The target was a DUF721 domain-containing protein from an unclassified member of the candidate division Zixibacteria, and the sequence used may represent a single domain. Its binding site ran along a largely nonpolar helical surface and onto a neighbouring strand.

Target sequence: MGYTKAPESLSSVLGNLLKKRGWERKIKEFQALANWPKIVGPKVAENSKPVRIEGQKLFVRVENSVWKNELVFMQKEIKEKLNKSVNGEVIKDIIFVN

The starting design was a 91-residue minibinder that faced this site with its first and third helices.

Starting sequence: MTLFEKLHAFGKEMASDTHEVLVNTLKALRKAHSGSPAKVARYNRLIKEANRTYESFSSRLRKAKTDDDLFPIHADLVNYLAALMAAGLER

Modelled complex:
Amino acid sequence: MGYTKAPESLSSVLGNLLKKRGWERKIKEFQALANWPKIVGPKVAENSKPVRIEGQKLFVRVENSVWKNELVFMQKEIKEKLNKSVNGEVIKDIIFVN
Amino acid sequence: MTLFEKLHAFGKEMASDTHEVLVNTLKALRKAHSGSPAKVARYNRLIKEANRTYESFSSRLRKAKTDDDLFPIHADLVNYLAALMAAGLER
């Protein structure tokens, strides 16, 4: 016979942080930024840098016009791979900026 | 707010809120199992580990200077959160 108060499970309390604080969305967005080099490979990563996600648009700085043209051509494939890598639809558009 | 400032603030939020929840949960478990010296000792050890982990994240966040410094800290915080959610601390 136990009168010990049952504490909330750690999983439940942390799950509330994820849901109520919007952490799941923020985590996935920032992970997608971090995943850029892995998804595009080292040569592309040396010539591009993701700089923010805003309104489901990923902004990527690319100074070289040849690389920018190639990346525009591949942007749908890159977007799909980034979203898959974070198991979510966090990116709808990739915007290349100087 | 710059991307650095957003990453830094969120890292601080994750570290701080996770630590508060973890320590509060461990203290409640320690109280609920106060009749078991072995479990009390385990929860005391886990609280000390939680405090050291929080201080480590806080130090890393304070020293970060670029976005690239922050991404690994975020990854480690996410992995820490996932490990805590998988833990069976009530057993």

Every structure and binding outcome described here was computed rather than measured. Each mutant was built from, and compared with, the best design so far, called the template.

## Mutant 1: F71W

The prediction for F71W was a large loss of binding. In helix 3 of the binder, Phe71 had rested against target Leu33 and Ala34. Tryptophan gave up both and met target Phe30 instead, suggesting that its larger ring could not settle into the same space. The starting design remained the template.

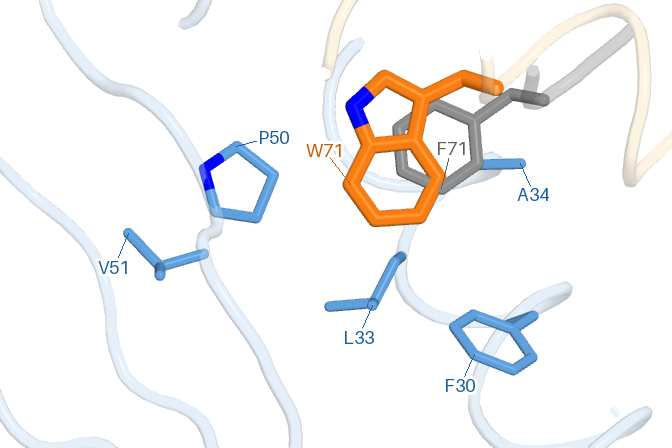
F71W near target Phe30, Leu33 and Ala34, with the old side chain in gray, the new one in orange and target residues in blue. Dashes in these pictures mark polar contacts in a single prediction; some don't hold up in repeat predictions, and the text doesn't count them.

## Mutant 2: T18I+F71Y

For T18I+F71Y, predicted affinity fell. In binder helix 1, isoleucine at position 18 reached target Trp23, which threonine had only grazed. Tyr71 kept target Ala34 but lost Leu33, and binder Leu81 parted from target Leu18. The added hydroxyl may have suited this nonpolar patch poorly, although either mutation could have been responsible. Neither was kept.

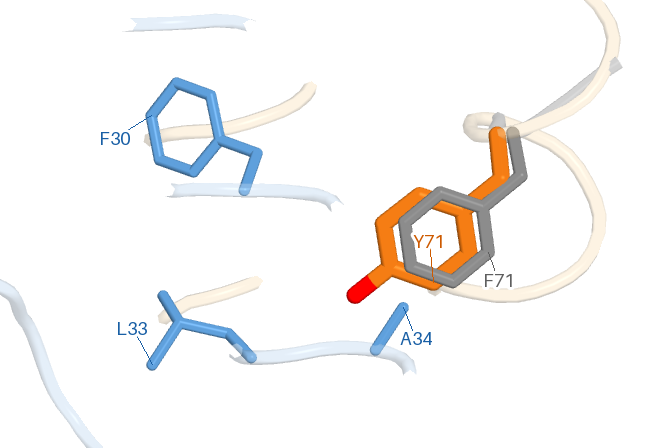
F71Y beside target Phe30, Leu33 and Ala34, with the old binder overlaid on the new pose.

## Mutant 3: L81V

L81V was predicted to be a weaker binder than the template. From helix 3, binder Leu81 had spanned target Leu14, Leu18 and Trp23. The shorter valine reached only the leucines, and binder Val21 also lost target Leu14. Hydrophobicity alone apparently did not suffice without leucine's reach, and Leu81 stayed.

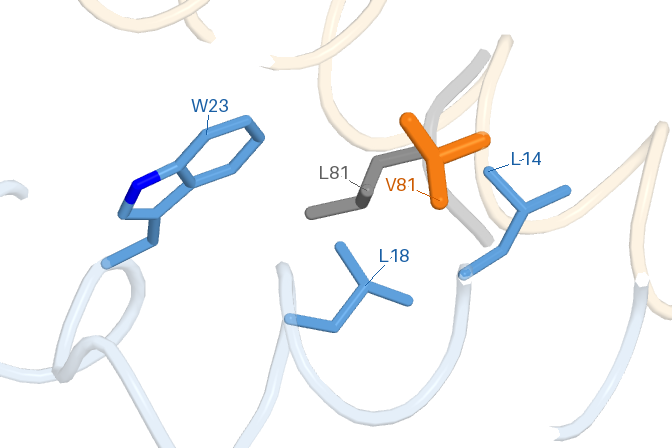
L81V facing target Leu14, Leu18 and Trp23, with the old binder overlaid on the new pose.

## Mutant 4: F10L+A32H

With F10L+A32H, recognition of the target was expected to continue about unaltered. Binder Phe10, in helix 1, had lain among target Trp23, Lys26, Ile27 and Phe30, and leucine retained all but Ile27. Further along, binder His32 hydrogen-bonded to the backbone of target Thr4 and touched Ala6 and Pro7, where alanine had merely brushed Pro7. A loss and a gain may have cancelled, or both may have mattered little. The template was unchanged.

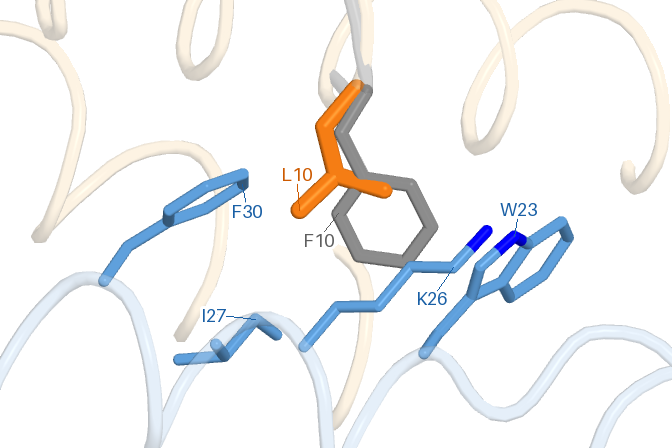
F10L among target Trp23, Lys26, Ile27 and Phe30, with the old binder overlaid on the new pose.

## Mutant 5: H33F+V78I

The predicted effect of H33F+V78I was to improve binding. Binder position 33 made no stable target contact as either residue, and Ile78 in helix 3 met target Ile27 just as valine had. Elsewhere, binder Leu3 gained contact with target Pro50 and a backbone-to-backbone hydrogen bond with Val51. The binder may have seated better against the strand, but the contacts did not reveal which mutation helped. This mutant became the template.

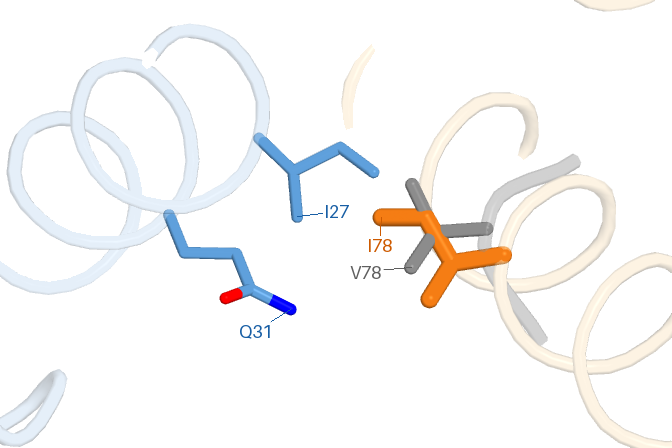
V78I next to target Ile27 and Gln31.

## Mutant 6: E13D+L29M+I78V+L81A

E13D+L29M+I78V+L81A brought a large loss in modelled binding. In helix 1, binder Glu13 had formed salt bridges with target Arg21 and Lys26 and a hydrogen bond to Trp23. Of these polar links, the shorter aspartate kept only Arg21. Binder Ala81 all but abandoned its hydrophobic cluster, whereas Met29 still touched target Pro7 and Val78 met Ile27 and Gln31. Binder Leu3 also lost much of its packing. Shortening positions 13 and 81 was a plausible cause, and the set was discarded.

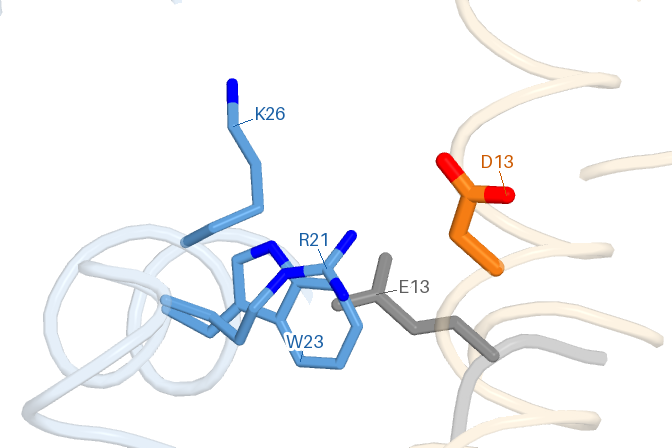
E13D beside target Arg21, Trp23 and Lys26.

## Mutant 7: L3I+L84M

For L3I+L84M, computed affinity dropped below the template's. Near the start of helix 1, binder Leu3 had contacted target Phe30, Leu33, Pro50 and Val51. Isoleucine, which branches closer to the backbone, kept only Leu33 and lost the hydrogen bond to Val51. In helix 3, Met84 scarcely reached target Leu10 and Leu14, both of which leucine had engaged. Shape seemed to matter at one or both sites, and both leucines were retained.

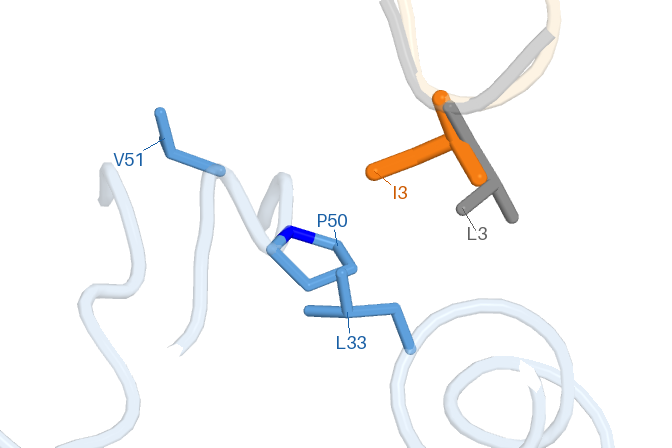
L3I near target Leu33, Pro50 and Val51, with the old binder overlaid on the new pose.

## Mutant 8: E13N

E13N was predicted to be a far weaker binder than the template. Shorter than glutamate and uncharged, asparagine lost the salt bridges to target Arg21 and Lys26 and the hydrogen bond to Trp23. Binder Leu3 also lost its backbone bond to the target strand. This single mutation suggested that charge, reach or both at position 13 helped to position helix 1. Glu13 stayed.

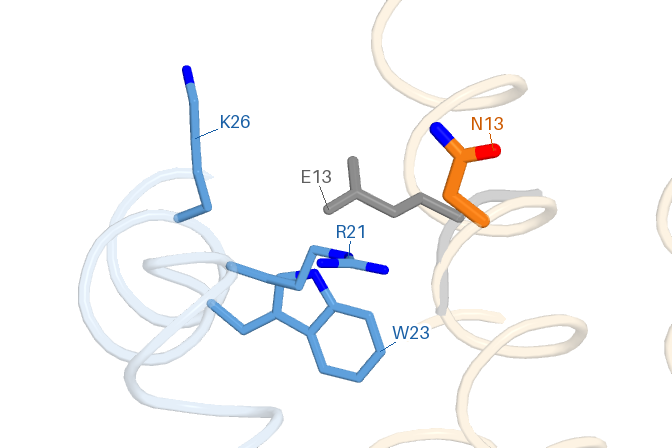
E13N beside target Arg21, Trp23 and Lys26.

## Mutant 9: T25Y

With T25Y, predicted recognition stayed about level. Binder Thr25, in helix 1, had touched target Leu10. Tyrosine added contacts with target Ser9 and Val13 and hydrogen bonds to the backbone of Glu8 and Leu10. These brought no clear benefit, perhaps because hydrogen bonds at an exposed edge largely replace bonds to water. The mutation was not adopted.

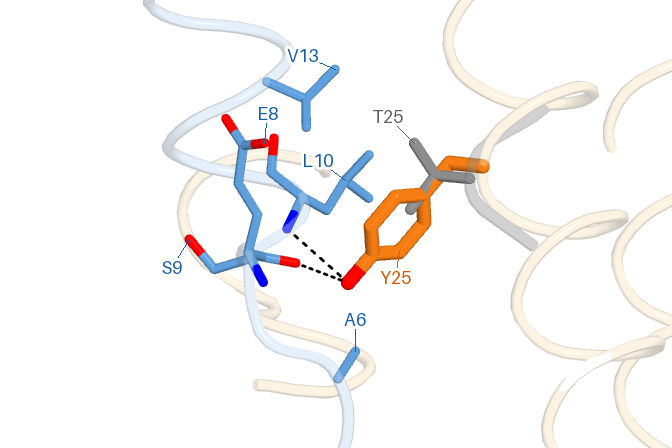
T25Y alongside target Glu8, Ser9, Leu10 and Val13.

## Mutant 10: D17E+A28V+F71A+L89A

The modelled effect of D17E+A28V+F71A+L89A was to reduce binding. In binder helix 1, Glu17 preserved aspartate's contacts with target Arg21 and Trp23 but lost Leu17, while Val28 drew away from target Pro7. Binder Ala71 lost target Leu33 and Ala34, and Ala89, in the terminal loop, lost target Leu10. Reduced nonpolar contact probably contributed, though no mutation could be singled out. The template stood.

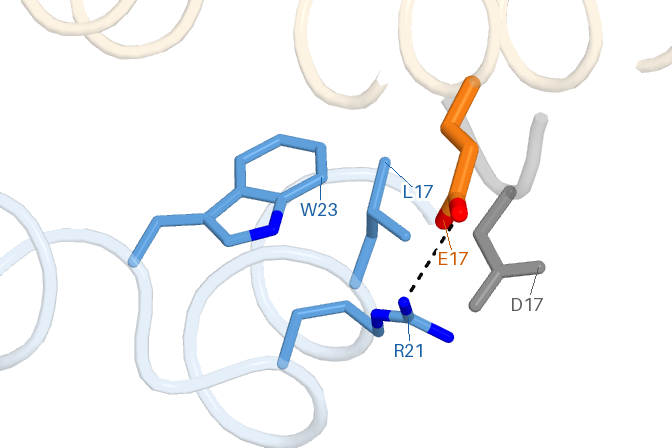
D17E near target Leu17, Arg21 and Trp23.

## Mutant 11: F10I+M14I

The prediction for F10I+M14I was a large loss. Binder Ile10 lost target Trp23 while keeping Lys26, Ile27 and Phe30, and Ile14, a helical turn away, retained methionine's contacts with target Trp23 and Ile27. Binder Leu3 lost target Pro50 and its bond to Val51. Adjacent β-branched side chains may have fitted this surface poorly and shifted the helix. Both mutations were dropped.

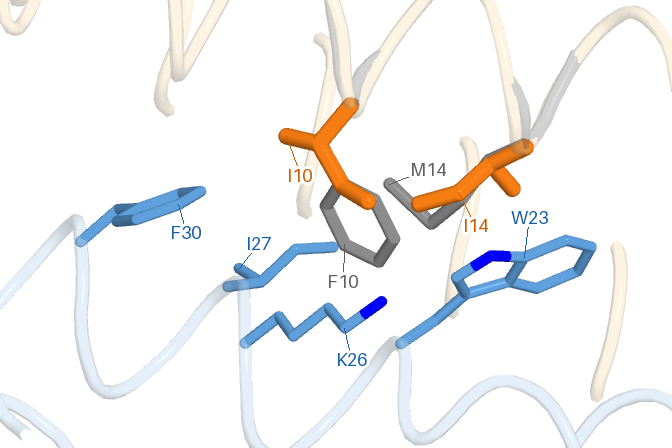
F10I+M14I against target Trp23, Lys26, Ile27 and Phe30, with the old binder overlaid on the new pose.

## Mutant 12: F10T+L22K

For F10T+L22K, predicted affinity fell sharply. The complex could not be modelled reliably, so its contacts were unknown. Threonine replaced the large ring at binder position 10, and lysine introduced a charge where binder Leu22, also in helix 1, had met target Leu10. Either could have disrupted hydrophobic packing, and neither was carried forward.

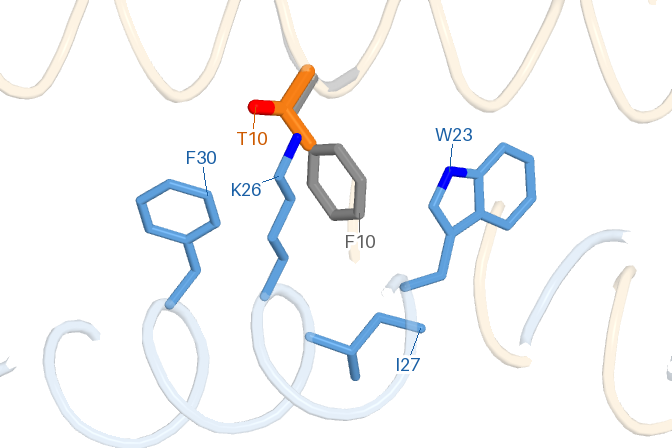
F10T with target Trp23, Lys26, Ile27 and Phe30, the mutant overlaid on the template's pose.

## Mutant 13: M1W+L7F+L84Q+E90Q

M1W+L7F+L84Q+E90Q was predicted to be a weaker binder than the template. In helix 1, binder Phe7 added target Glu29, Leu33 and Ile53 to leucine's contact with Phe30, but binder Leu3 and Phe10 both lost Phe30, as though crowded out. Polar Gln84 hardly engaged target Leu10 and Leu14. At the binder's ends, Trp1 only skimmed target Arg52, as methionine had, and Gln90 lost target Ser9. The individual effects could not be separated, and the template was retained.

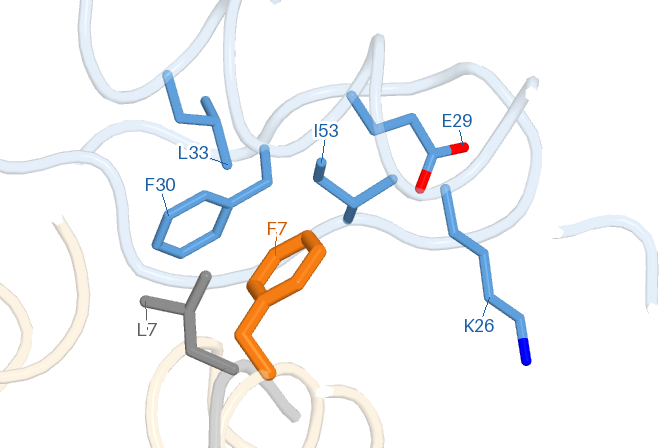
L7F among target Lys26, Glu29, Phe30, Leu33 and Ile53.

## Mutant 14: K6Q

With K6Q, recognition of the target was expected to improve. Binder Lys6, in helix 1, had hydrogen-bonded to the backbone of target Ile53. Glutamine preserved that bond and added contacts with target Phe30 and Arg52. A neutral amide could plausibly lie closer to the arginine than a positively charged lysine could. This mutant became the template.

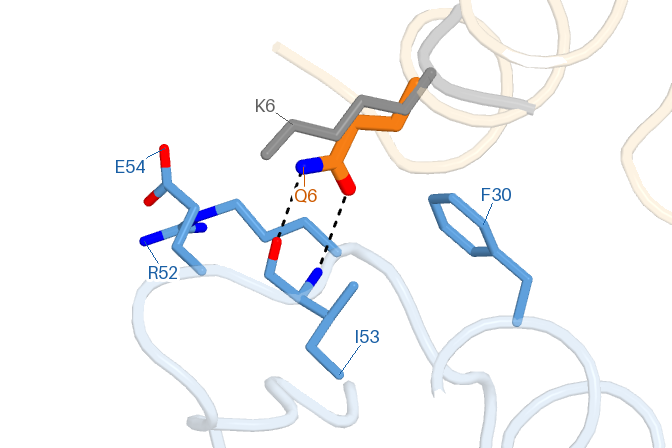
K6Q beside target Phe30, Arg52, Ile53 and Glu54.

## Mutant 15: S56D

S56D did essentially nothing to predicted binding. Binder position 56 lay in helix 2, away from the interface, and neither serine nor aspartate made a lasting target contact. The template was unchanged.

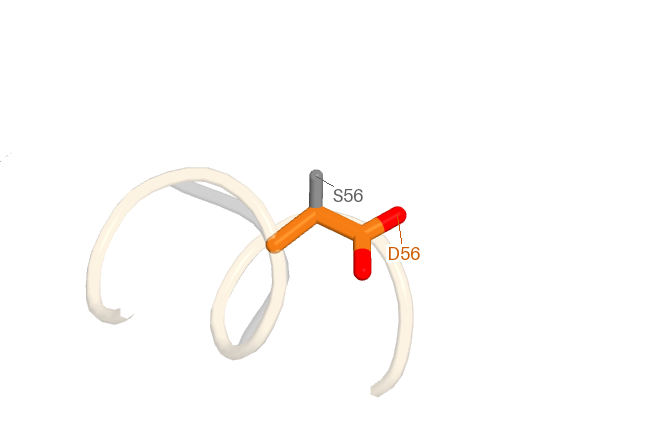
S56D, with no target residue near enough to be drawn.

## Mutant 16: V21A+S56D+P72A+I78V

The prediction for V21A+S56D+P72A+I78V was a gain. In helix 1, binder Ala21 kept target Val13 but lost Leu14. Binder Val78 still met target Ile27, and positions 56 and 72 made no stable target contact. Elsewhere, binder Gln6 gained side-chain packing with target Ile53 and binder Phe71 reached target Phe30, while binder Ala28 and Leu29 left target Pro7. Removing a proline may have steadied helix 3, but the contacts did not settle the cause. This mutant became the template.

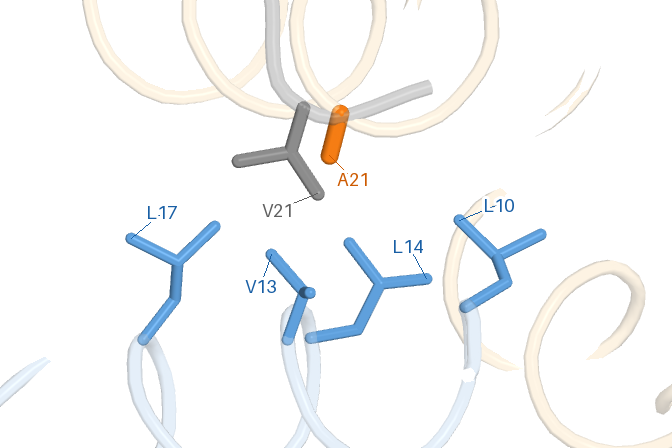
V21A facing target Leu10, Val13, Leu14 and Leu17.

## The resulting design

Mutant 16 was the best design overall, with a confidently modelled interface and far better predicted binding than the start. It carried K6Q+V21A+H33F+S56D+P72A, position 78 having returned to valine.

Final sequence: MTLFEQLHAFGKEMASDTHEALVNTLKALRKAFSGSPAKVARYNRLIKEANRTYEDFSSRLRKAKTDDDLFAIHADLVNYLAALMAAGLER

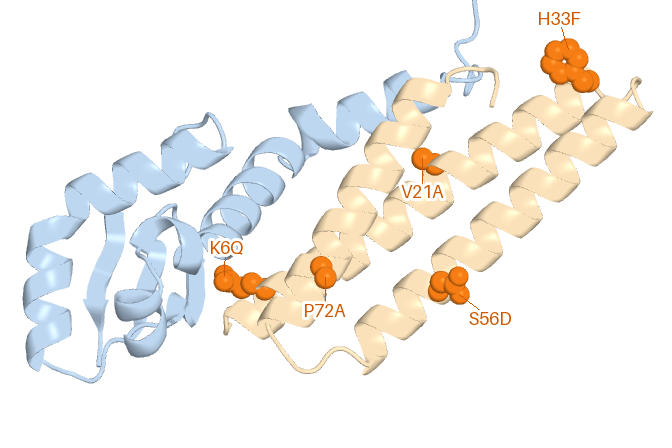
The final complex, with the target in pale blue, the binder in pale orange and side chains that differ from the start as orange spheres.

## What the target wanted

The predictions favored a closely fitted hydrophobic face with polar anchors beside it. On the binder, Leu81 had the reach to span target Leu14, Leu18 and Trp23, and Phe71 suited target Leu33 and Ala34. Glu13 supplied a long acidic side chain for target Arg21 and Trp23, supported by binder Asp17, while neutral Gln6 suited the strand at target Arg52 and Ile53.

Evidence from combined mutations was less direct. It favored binder Leu3 against target Pro50 and Val51, binder Leu84 against target Leu10 and Leu14, and phenylalanine or possibly leucine at binder position 10, between target Trp23 and Phe30. Binder position 78 accommodated valine or isoleucine.

The predictions argued against shortening binder positions 13 or 81, enlarging position 71 to tryptophan and, more tentatively, placing polar or β-branched residues at the leucine and phenylalanine anchors. Extra contacts near the target's N-terminus brought no clear predicted advantage.